# Designing a minibinder against TraB

This site on TraB poses a mixed chemical problem. Its strands and loops expose hydrophobic side chains among charged and polar groups, so a binder must cover greasy surface while satisfying the polar atoms it shields from water.

Target sequence: MASTPNSLNPTGPAPKMMPEGSRKVCVLNGSRQLDQVVKGEWMTIKVLPENGLPKGIYQLAEATKPDTGKDGKESAYTGQVLHVDSKAVYQLSGKGIVEHSRSAFADLEAKGDQIVAGRTYTVGYVNGKGTARPGQAASLAQQQQRSASKGGGISL

Starting binder, a helical protein of 91 residues: SEYFENEEFFEALLKSGSRRARRRYFRWKFRRLLEALKDLQEAAAAGNREEVAMLLEYIQDQGARLRRGGPRYFRRFMRAYREVQRRMQQQ

Co-folded model of the target and the binder:
């Protein structure tokens, strides 16, 4: 009978401690909970809307940096934004979290758009420069195709 | 359940440092843990192993903080947790 979890012990060993200021995002209870290490303790500092993010516990310190095109090849990362701070945007991409410089979203922000947690973006890199656009790469191509043929398909 | 808190609420509580603010914070965390415990029962009944594992990690993580900062609430949580544990073992 494997219906009982291996270990449920709130009095057990403390969770792995991370350096002061480390952050994690817990997506559950219909919300997105931001915790930070404050004076050696995990403290909840914000509760935000879930925005359709998958349930999970996401350690921001375990995010990886994107491949920004060292060998001349383009790279692209598609997925929902998990968390936005003053210098970085954390995106769920594949099995992990990718930490982009916020500058990769600069064109969007210059147009007055905000970076929205839970929204899907595609962040492309060429020669160290990242450019973020909303939506899937295929969705962007479809929108370009629709614009090019707008005379034929406009009446919705 | 979808219960959202204003970010100013948490910042004010942490910055004030008052006993009243700390008590409100740990009461809130206790209630949130009770909700997670209900979700655990539901996930277990549905056979959702991935969600069960995530909820147990969350309960252990947040329970450790509650134990250190809100021991009265932690003891109340432990009563509810043991009841759920008994129900899950009897199924």
């Amino acid at each position: 009978m494997a219906s009982t979890p291996n270990s449920l012990n709130p009095t057990g060993p403390a969770p792995k401690m991370m350096p002061e200021g480390s952050r994690k995002v817990c997506v559950l209870n219909g919300s997105r909970q931001l915790d930070q290490v404050v004076k050696g303790e995990w403290m909840t500092i914000k509760v935000l809307p879930e925005n359709g993010l998958p349930k999970g516990i996401y350690q921001l310190a375990e995010a990886t940096k994107p491949d920004t095109g060292k060998d001349g090849k383009e790279s692209a990362y598609t997925g929902q934004v998990l968390h936005v701070d003053s210098k970085a945007v954390y995106q769920l991409s594949g099995k992990g979290i990718v930490e982009h410089s916020r500058s990769a979203f600069a064109d969007l922000e210059a147009k007055g758009d905000q970076i929205v947690a839970g929204r899907t973006y595609t962040v492309g890199y060429v020669n160290g420069k990242g450019t973020a656009r909303p939506g899937q790469a295929a969705s962007l191509a479809q929108q370009q195709q629709r614009s090019a043929s707008k005379g034929g398909g406009i009446s919705l | 359940s979808e219960y959202f808190e204003n970010e100013e609420f948490f910042e004010a509580l942490l910055k004030s440092g008052s006993r009243r603010a700390r008590r409100r914070y740990f009461r809130w965390k206790f209630r949130r843990l009770l909700e997670a415990l209900k979700d655990l029962q539901e996930a277990a009944a549905a056979g959702n192993r991935e969600e069960v594992a995530m909820l147990l990690e969350y309960i252990q993580d947040q329970g450790a903080r509650l134990r250190r900062g809100g021991p009265r609430y932690f003891r109340r949580f432990m009563r509810a947790y043991r009841e759920v544990q008994r129900r899950m073992q009897q199924q």

Every structure and binding verdict here comes from computation, not from experiment. Each step modifies the best design so far, and its replacements are carried forward only where stated.

1. Binding-wise, the D61V, R65W and R67Q variant is predicted to be impaired. On binder helix 3, V61 trades a salt bridge to target K24 for packing against target P15 and W42. Binder W65 also reaches that tryptophan, while Q67 stays peripheral. The added hydrophobic contact may not repay the lost charge pair and the hydrogen bonds lost elsewhere.

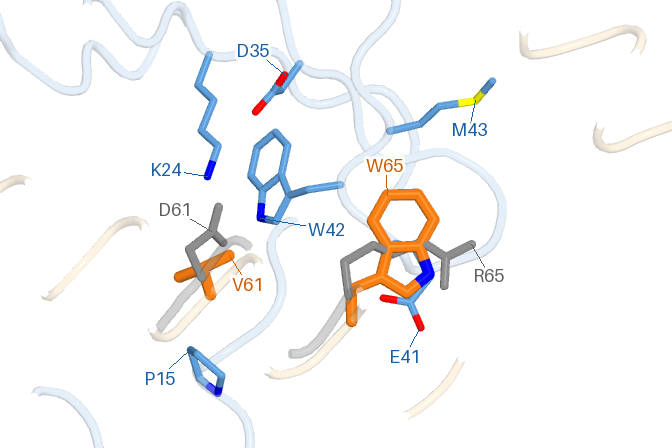
R65W and D61V near target K24, E41 and W42, with old side chains gray, new ones orange and target residues blue. In every panel, a dashed line is a polar contact in that particular model; a bond that most other predictions lack is treated as absent in the text.

2. The way I see it, Q60V with Y81I is a predicted loss for binding. Binder position 60 remains a marginal contact. On helix 4, I81 still rests against target L8 and P10 but cannot make tyrosine's hydrogen bond to the L8 backbone, a plausible cost.

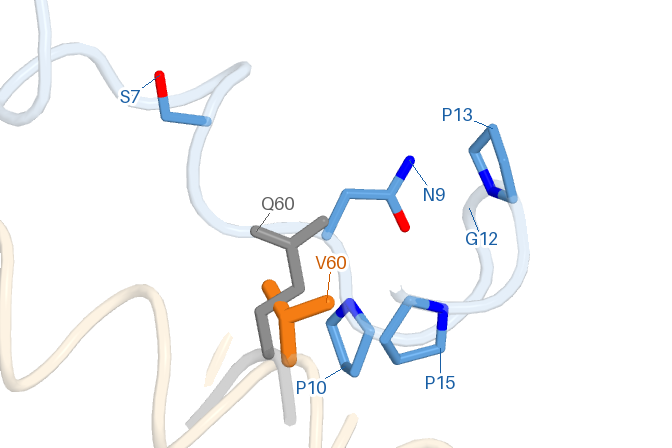
Q60V beside target N9, P10 and P13.

3. With A36V and R49E in place, the binder is expected to underperform the best design so far. Its V36 only grazes target L28 and N29, and position 49 has no lasting contact in either form. Binder Q62 loses its hydrogen bond to target Q33, but the replaced residues' own contacts offer no explanation.

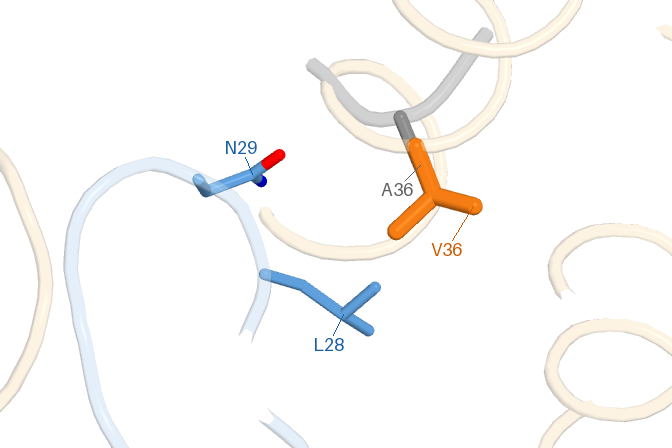
A36V beside target L28 and N29.

4. The modelled interaction made by the R32Q, M54F and E57D variant loses strength against the best design so far. Binder Q32 keeps a hydrogen bond to target Q33 but not S31. Both F54 and the shorter D57 on helix 3 give up packing against target I57, so uncovering that hydrophobic side chain may contribute.

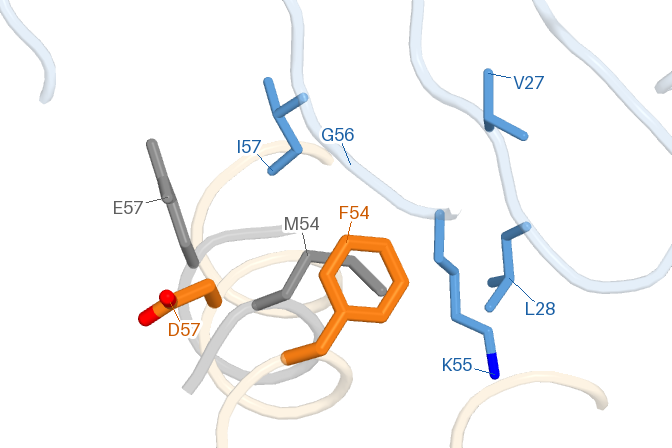
M54F and E57D near target L28, K55 and I57.

5. Predicted binding for the F4M, F10W and Y58W variant is severely impaired. Binder M4 leaves the patch around target L48 and P49 that phenylalanine covers. Binder W10 retains only I45 of the target's T44 to V47 strand, and W58 reaches target I57 but forfeits a hydrogen bond to Q33. The original aromatics probably fit better, though their contributions cannot be separated.

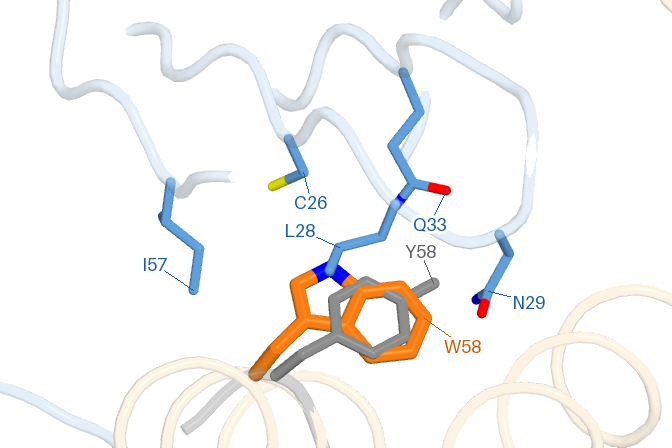
Y58W among target C26, L28, Q33 and I57.

6. I read R65V, R67E and F77S together as a non-event for predicted binding. The pose shifts, and binder V65 lies against target W42 instead of E41 and M43. Binder positions 67 and 77 make little contact before or after. The long arginine at 65 thus appears dispensable.

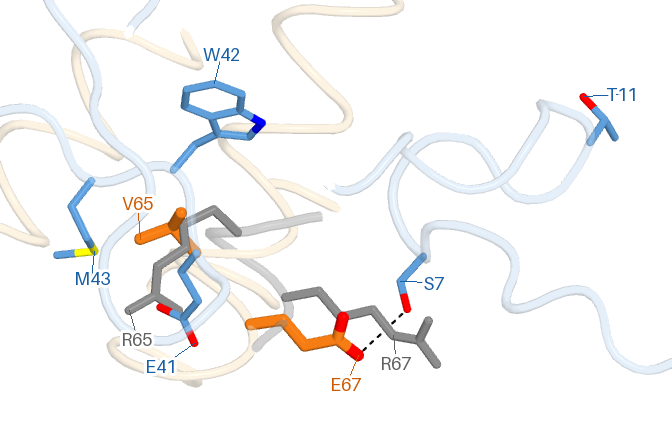
R65V and R67E with target T11, E41, W42 and M43.

7. With E7P and Q85L in place, the binder is predicted to outperform the best design so far, and both are carried forward. Proline removes a salt bridge to target K46 but may stiffen the loop before binder helix 1, while L85 merely brushes target P10. The binder settles differently, its Q60 hydrogen bonding to target N9 and its D61 meeting target W42. Neither replacement can be credited alone.

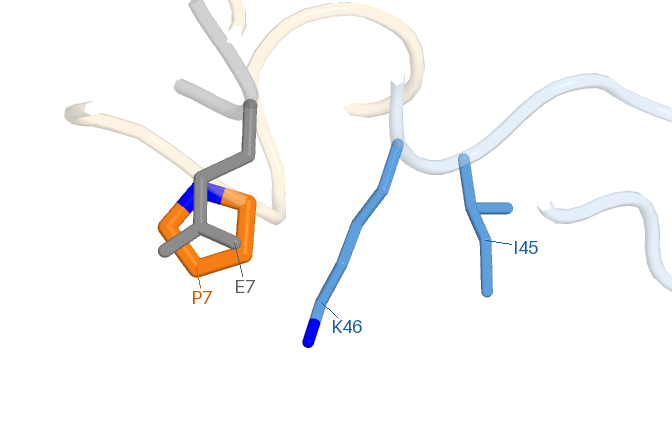
E7P beside target I45 and K46.

8. The computed interaction made by the Q89A variant keeps the strength of the best design so far. Near the end of binder helix 4, neither glutamine nor alanine holds a contact with the target, so the amide probably contributes little.

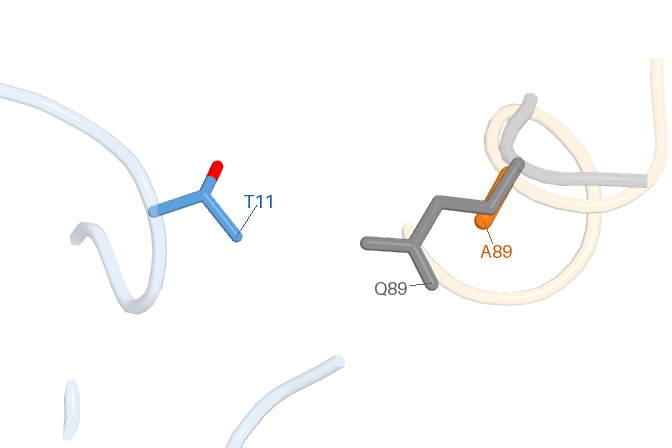
Q89A shown with target T11.

9. Binding-wise, the F4Y, F74L and M78A variant is predicted to be greatly impaired. Binder Y4 only skims target V47, whereas phenylalanine covers V47, L48 and P49. On helix 4, L74 keeps contact with target L8, but A78 loses target N6, and the pose shifts. An added hydroxyl may suit the hydrophobic patch poorly, though the smaller helix 4 residues could also matter.

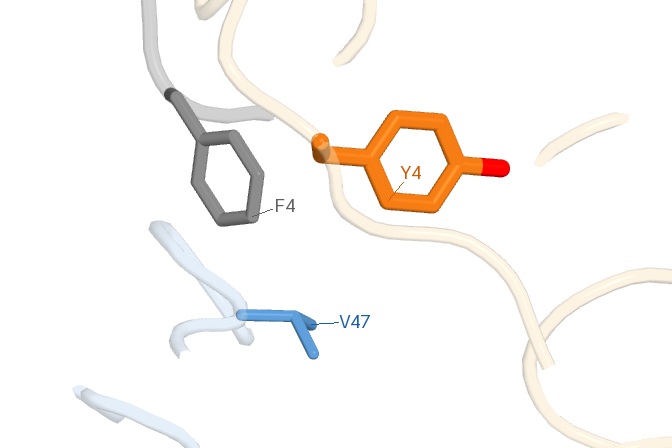
F4Y near target V47, with the old binder laid onto the new pose.

10. As I see it, E57R with Q89A is a loss for predicted binding. Binder R57 lies against target I57 just as glutamate does, and position 89 stays out of contact. Since Q89A alone is neutral, suspicion falls on the charge reversal, although its contacts show no cause.

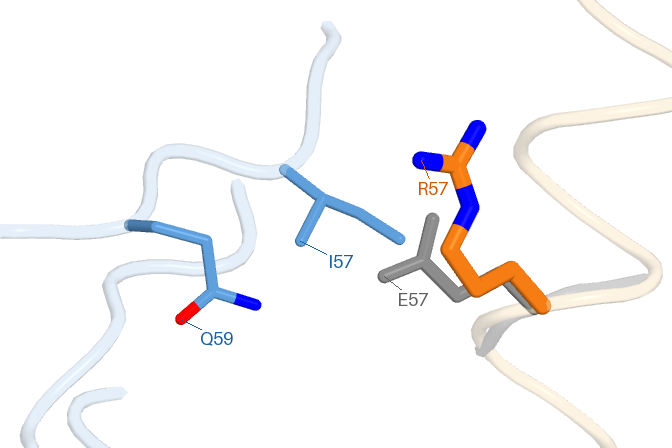
E57R beside target I57 and Q59.

11. With R32Q, K38R and E57R in place, the binder is expected to match the best design so far. On helix 2, Q32 exchanges a hydrogen bond to target S31 for bonds to N29, keeping Q33. Binder R38 stays off the interface, and R57 remains against target I57. The new polar contacts may offset any cost of that arginine.

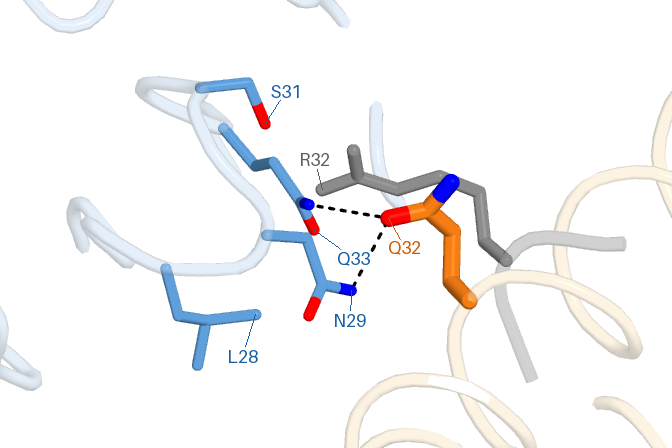
R32Q among target N29, S31 and Q33.

12. The interaction made by the F26M, E35R and Q62N variant keeps its predicted strength. The shorter binder N62 still hydrogen bonds to target Q33 but no longer to D35. Binder R35 gains packing against target N29, while position 26 stays clear. Small gains and losses may cancel.

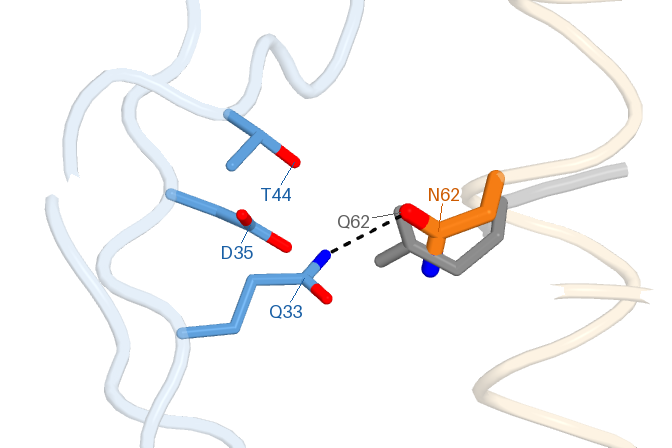
Q62N near target Q33, D35 and T44.

13. In predicted binding, the R65A variant is improved, and the replacement is carried forward. Alanine gives up arginine's packing and salt bridge with target E41, only brushing E41 and W42. No new contact explains the gain. Alanine may stabilize helix 3 and spare the cost of ordering a flexible side chain, which an exposed salt bridge often fails to repay.

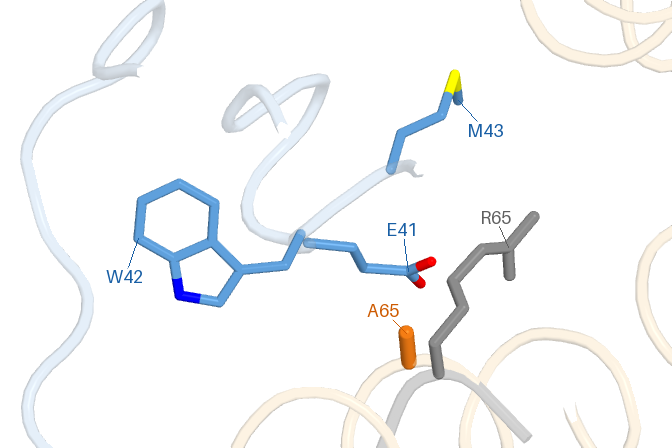
R65A beside target E41, W42 and M43.

14. To my eye, Y3W, Y25L and E57Q amount to a predicted loss for binding. Binder position 3 lets go of target V47, while Q57 preserves contact with target I57. On helix 2, L25 loses tyrosine's packing against target T44 and its hydrogen bond to that residue's backbone. A looser hold on this strand is a likely cause.

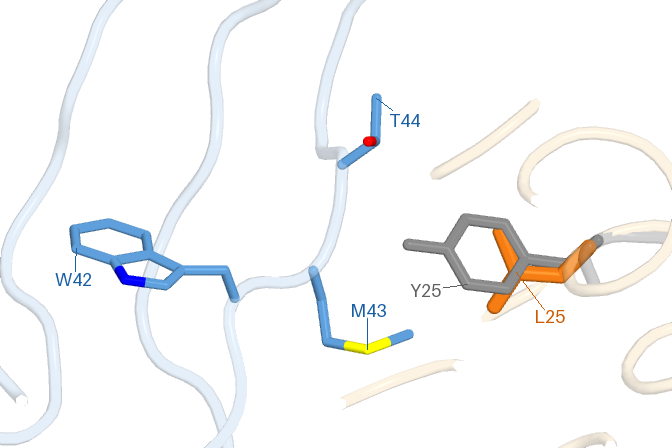
Y25L near target W42, M43 and T44.

15. With R82L in place, the binder matches the best design so far in the predictions. On helix 4, arginine only grazes target P5 and N6, and leucine makes no lasting contact, so there seems little to lose here.

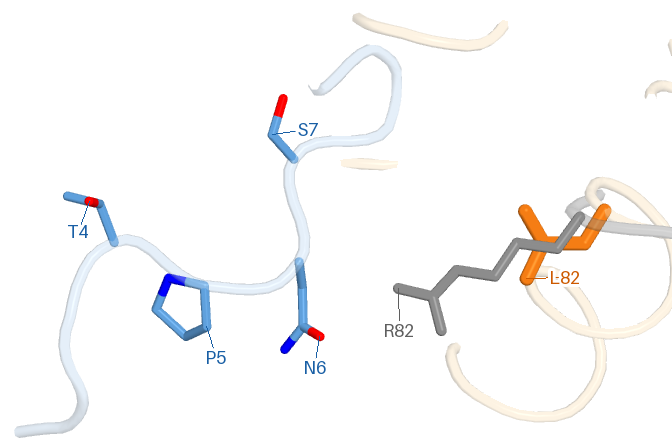
R82L with target P5, N6 and S7.

16. The modelled interaction made by the Y25I, Y81W and R82K variant is weaker than that of the best design so far. The pose shifts, but binder W81 preserves the hydrogen bond to the target L8 backbone, and K82 gives up only glancing contacts. Binder I25 loses target T44 altogether, which again suggests that tyrosine matters there.

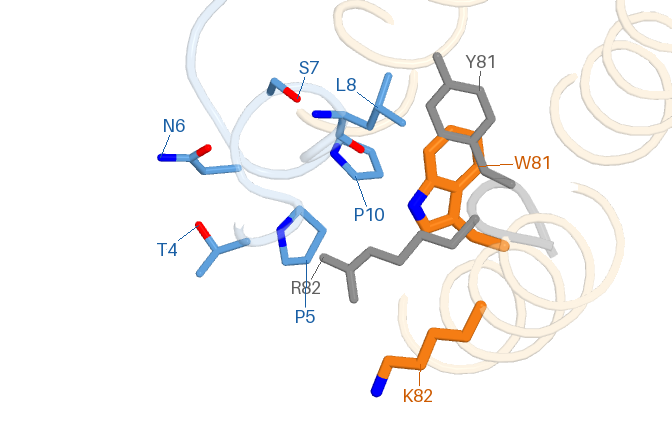
Y81W and R82K near target P5, L8 and P10.

17. Binding-wise, the F4L, Y25F and R68N variant is predicted to be sharply impaired. Binder L4 still meets target V47. Binder F25 rests on target M43 and T44 but lacks the hydroxyl for the backbone hydrogen bond, and the neutral N68 loses the salt bridge to target E41. These polar losses may contribute, as may the missing ring at position 4.

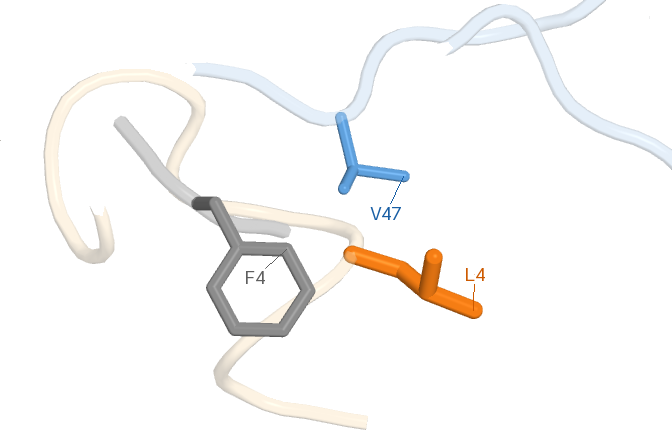
F4L near target V47, with the old binder superposed on the new pose.

18. The way I see it, S1N, R32Q and M88I together are a predicted gain for binding, and all are kept. Binder positions 1 and 88 lack lasting contacts before and after. Binder Q32 leaves target S31, keeps Q33, and hydrogen bonds to target N29, including through backbone. An amide both donates and accepts, which may suit this polar patch, but R32Q is never tested alone and also appears in weaker and unchanged variants.

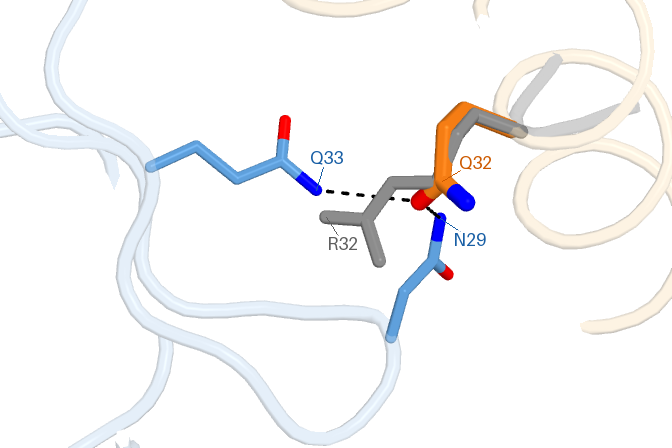
R32Q beside target N29 and Q33, with the old binder laid onto the new pose.

The best design overall carries S1N, E7P, R32Q, R65A, Q85L and M88I. It is predicted to bind far better than the start, with a confidently modelled interface.

Final sequence: NEYFENPEFFEALLKSGSRRARRRYFRWKFRQLLEALKDLQEAAAAGNREEVAMLLEYIQDQGAALRRGGPRYFRRFMRAYREVLRRIQQQ

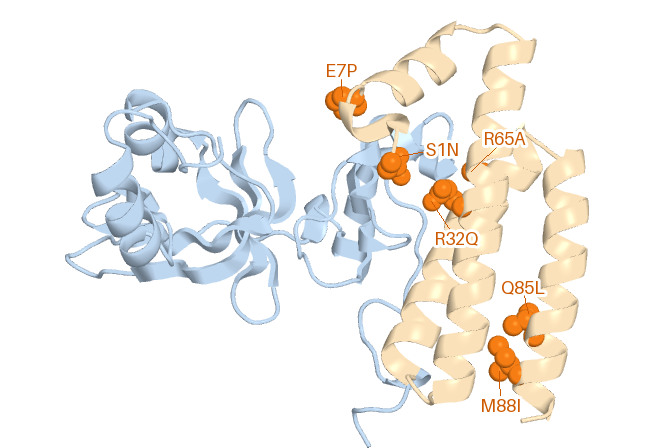
The whole final complex, with the target pale blue, the binder pale orange and side chains that differ from the start as orange spheres.

Against TraB, the predictions favor aromatic coverage of the target stretch from M43 to P49, supplied by binder F4, F10, Y25 and W28, with the tyrosine also bonding to the target T44 backbone. Binder M54, E57 and Y58 cover the hydrophobic patch of target C26, L28 and I57. Around these, the predictions favor matched polar groups: binder amides at 32 and 62 for target N29, Q33 and D35, acids at 51 and 61 for target K55 and K24, and arginine at 68 for target E41.

They also favor alanine at binder position 65 and, as a pair, proline at 7 with leucine at 85. They disfavor variants that replace binder F4 or Y25, uncover target I57, or remove the charges at binder 61 and 68, although each of these cautions rests on replacements made in combination.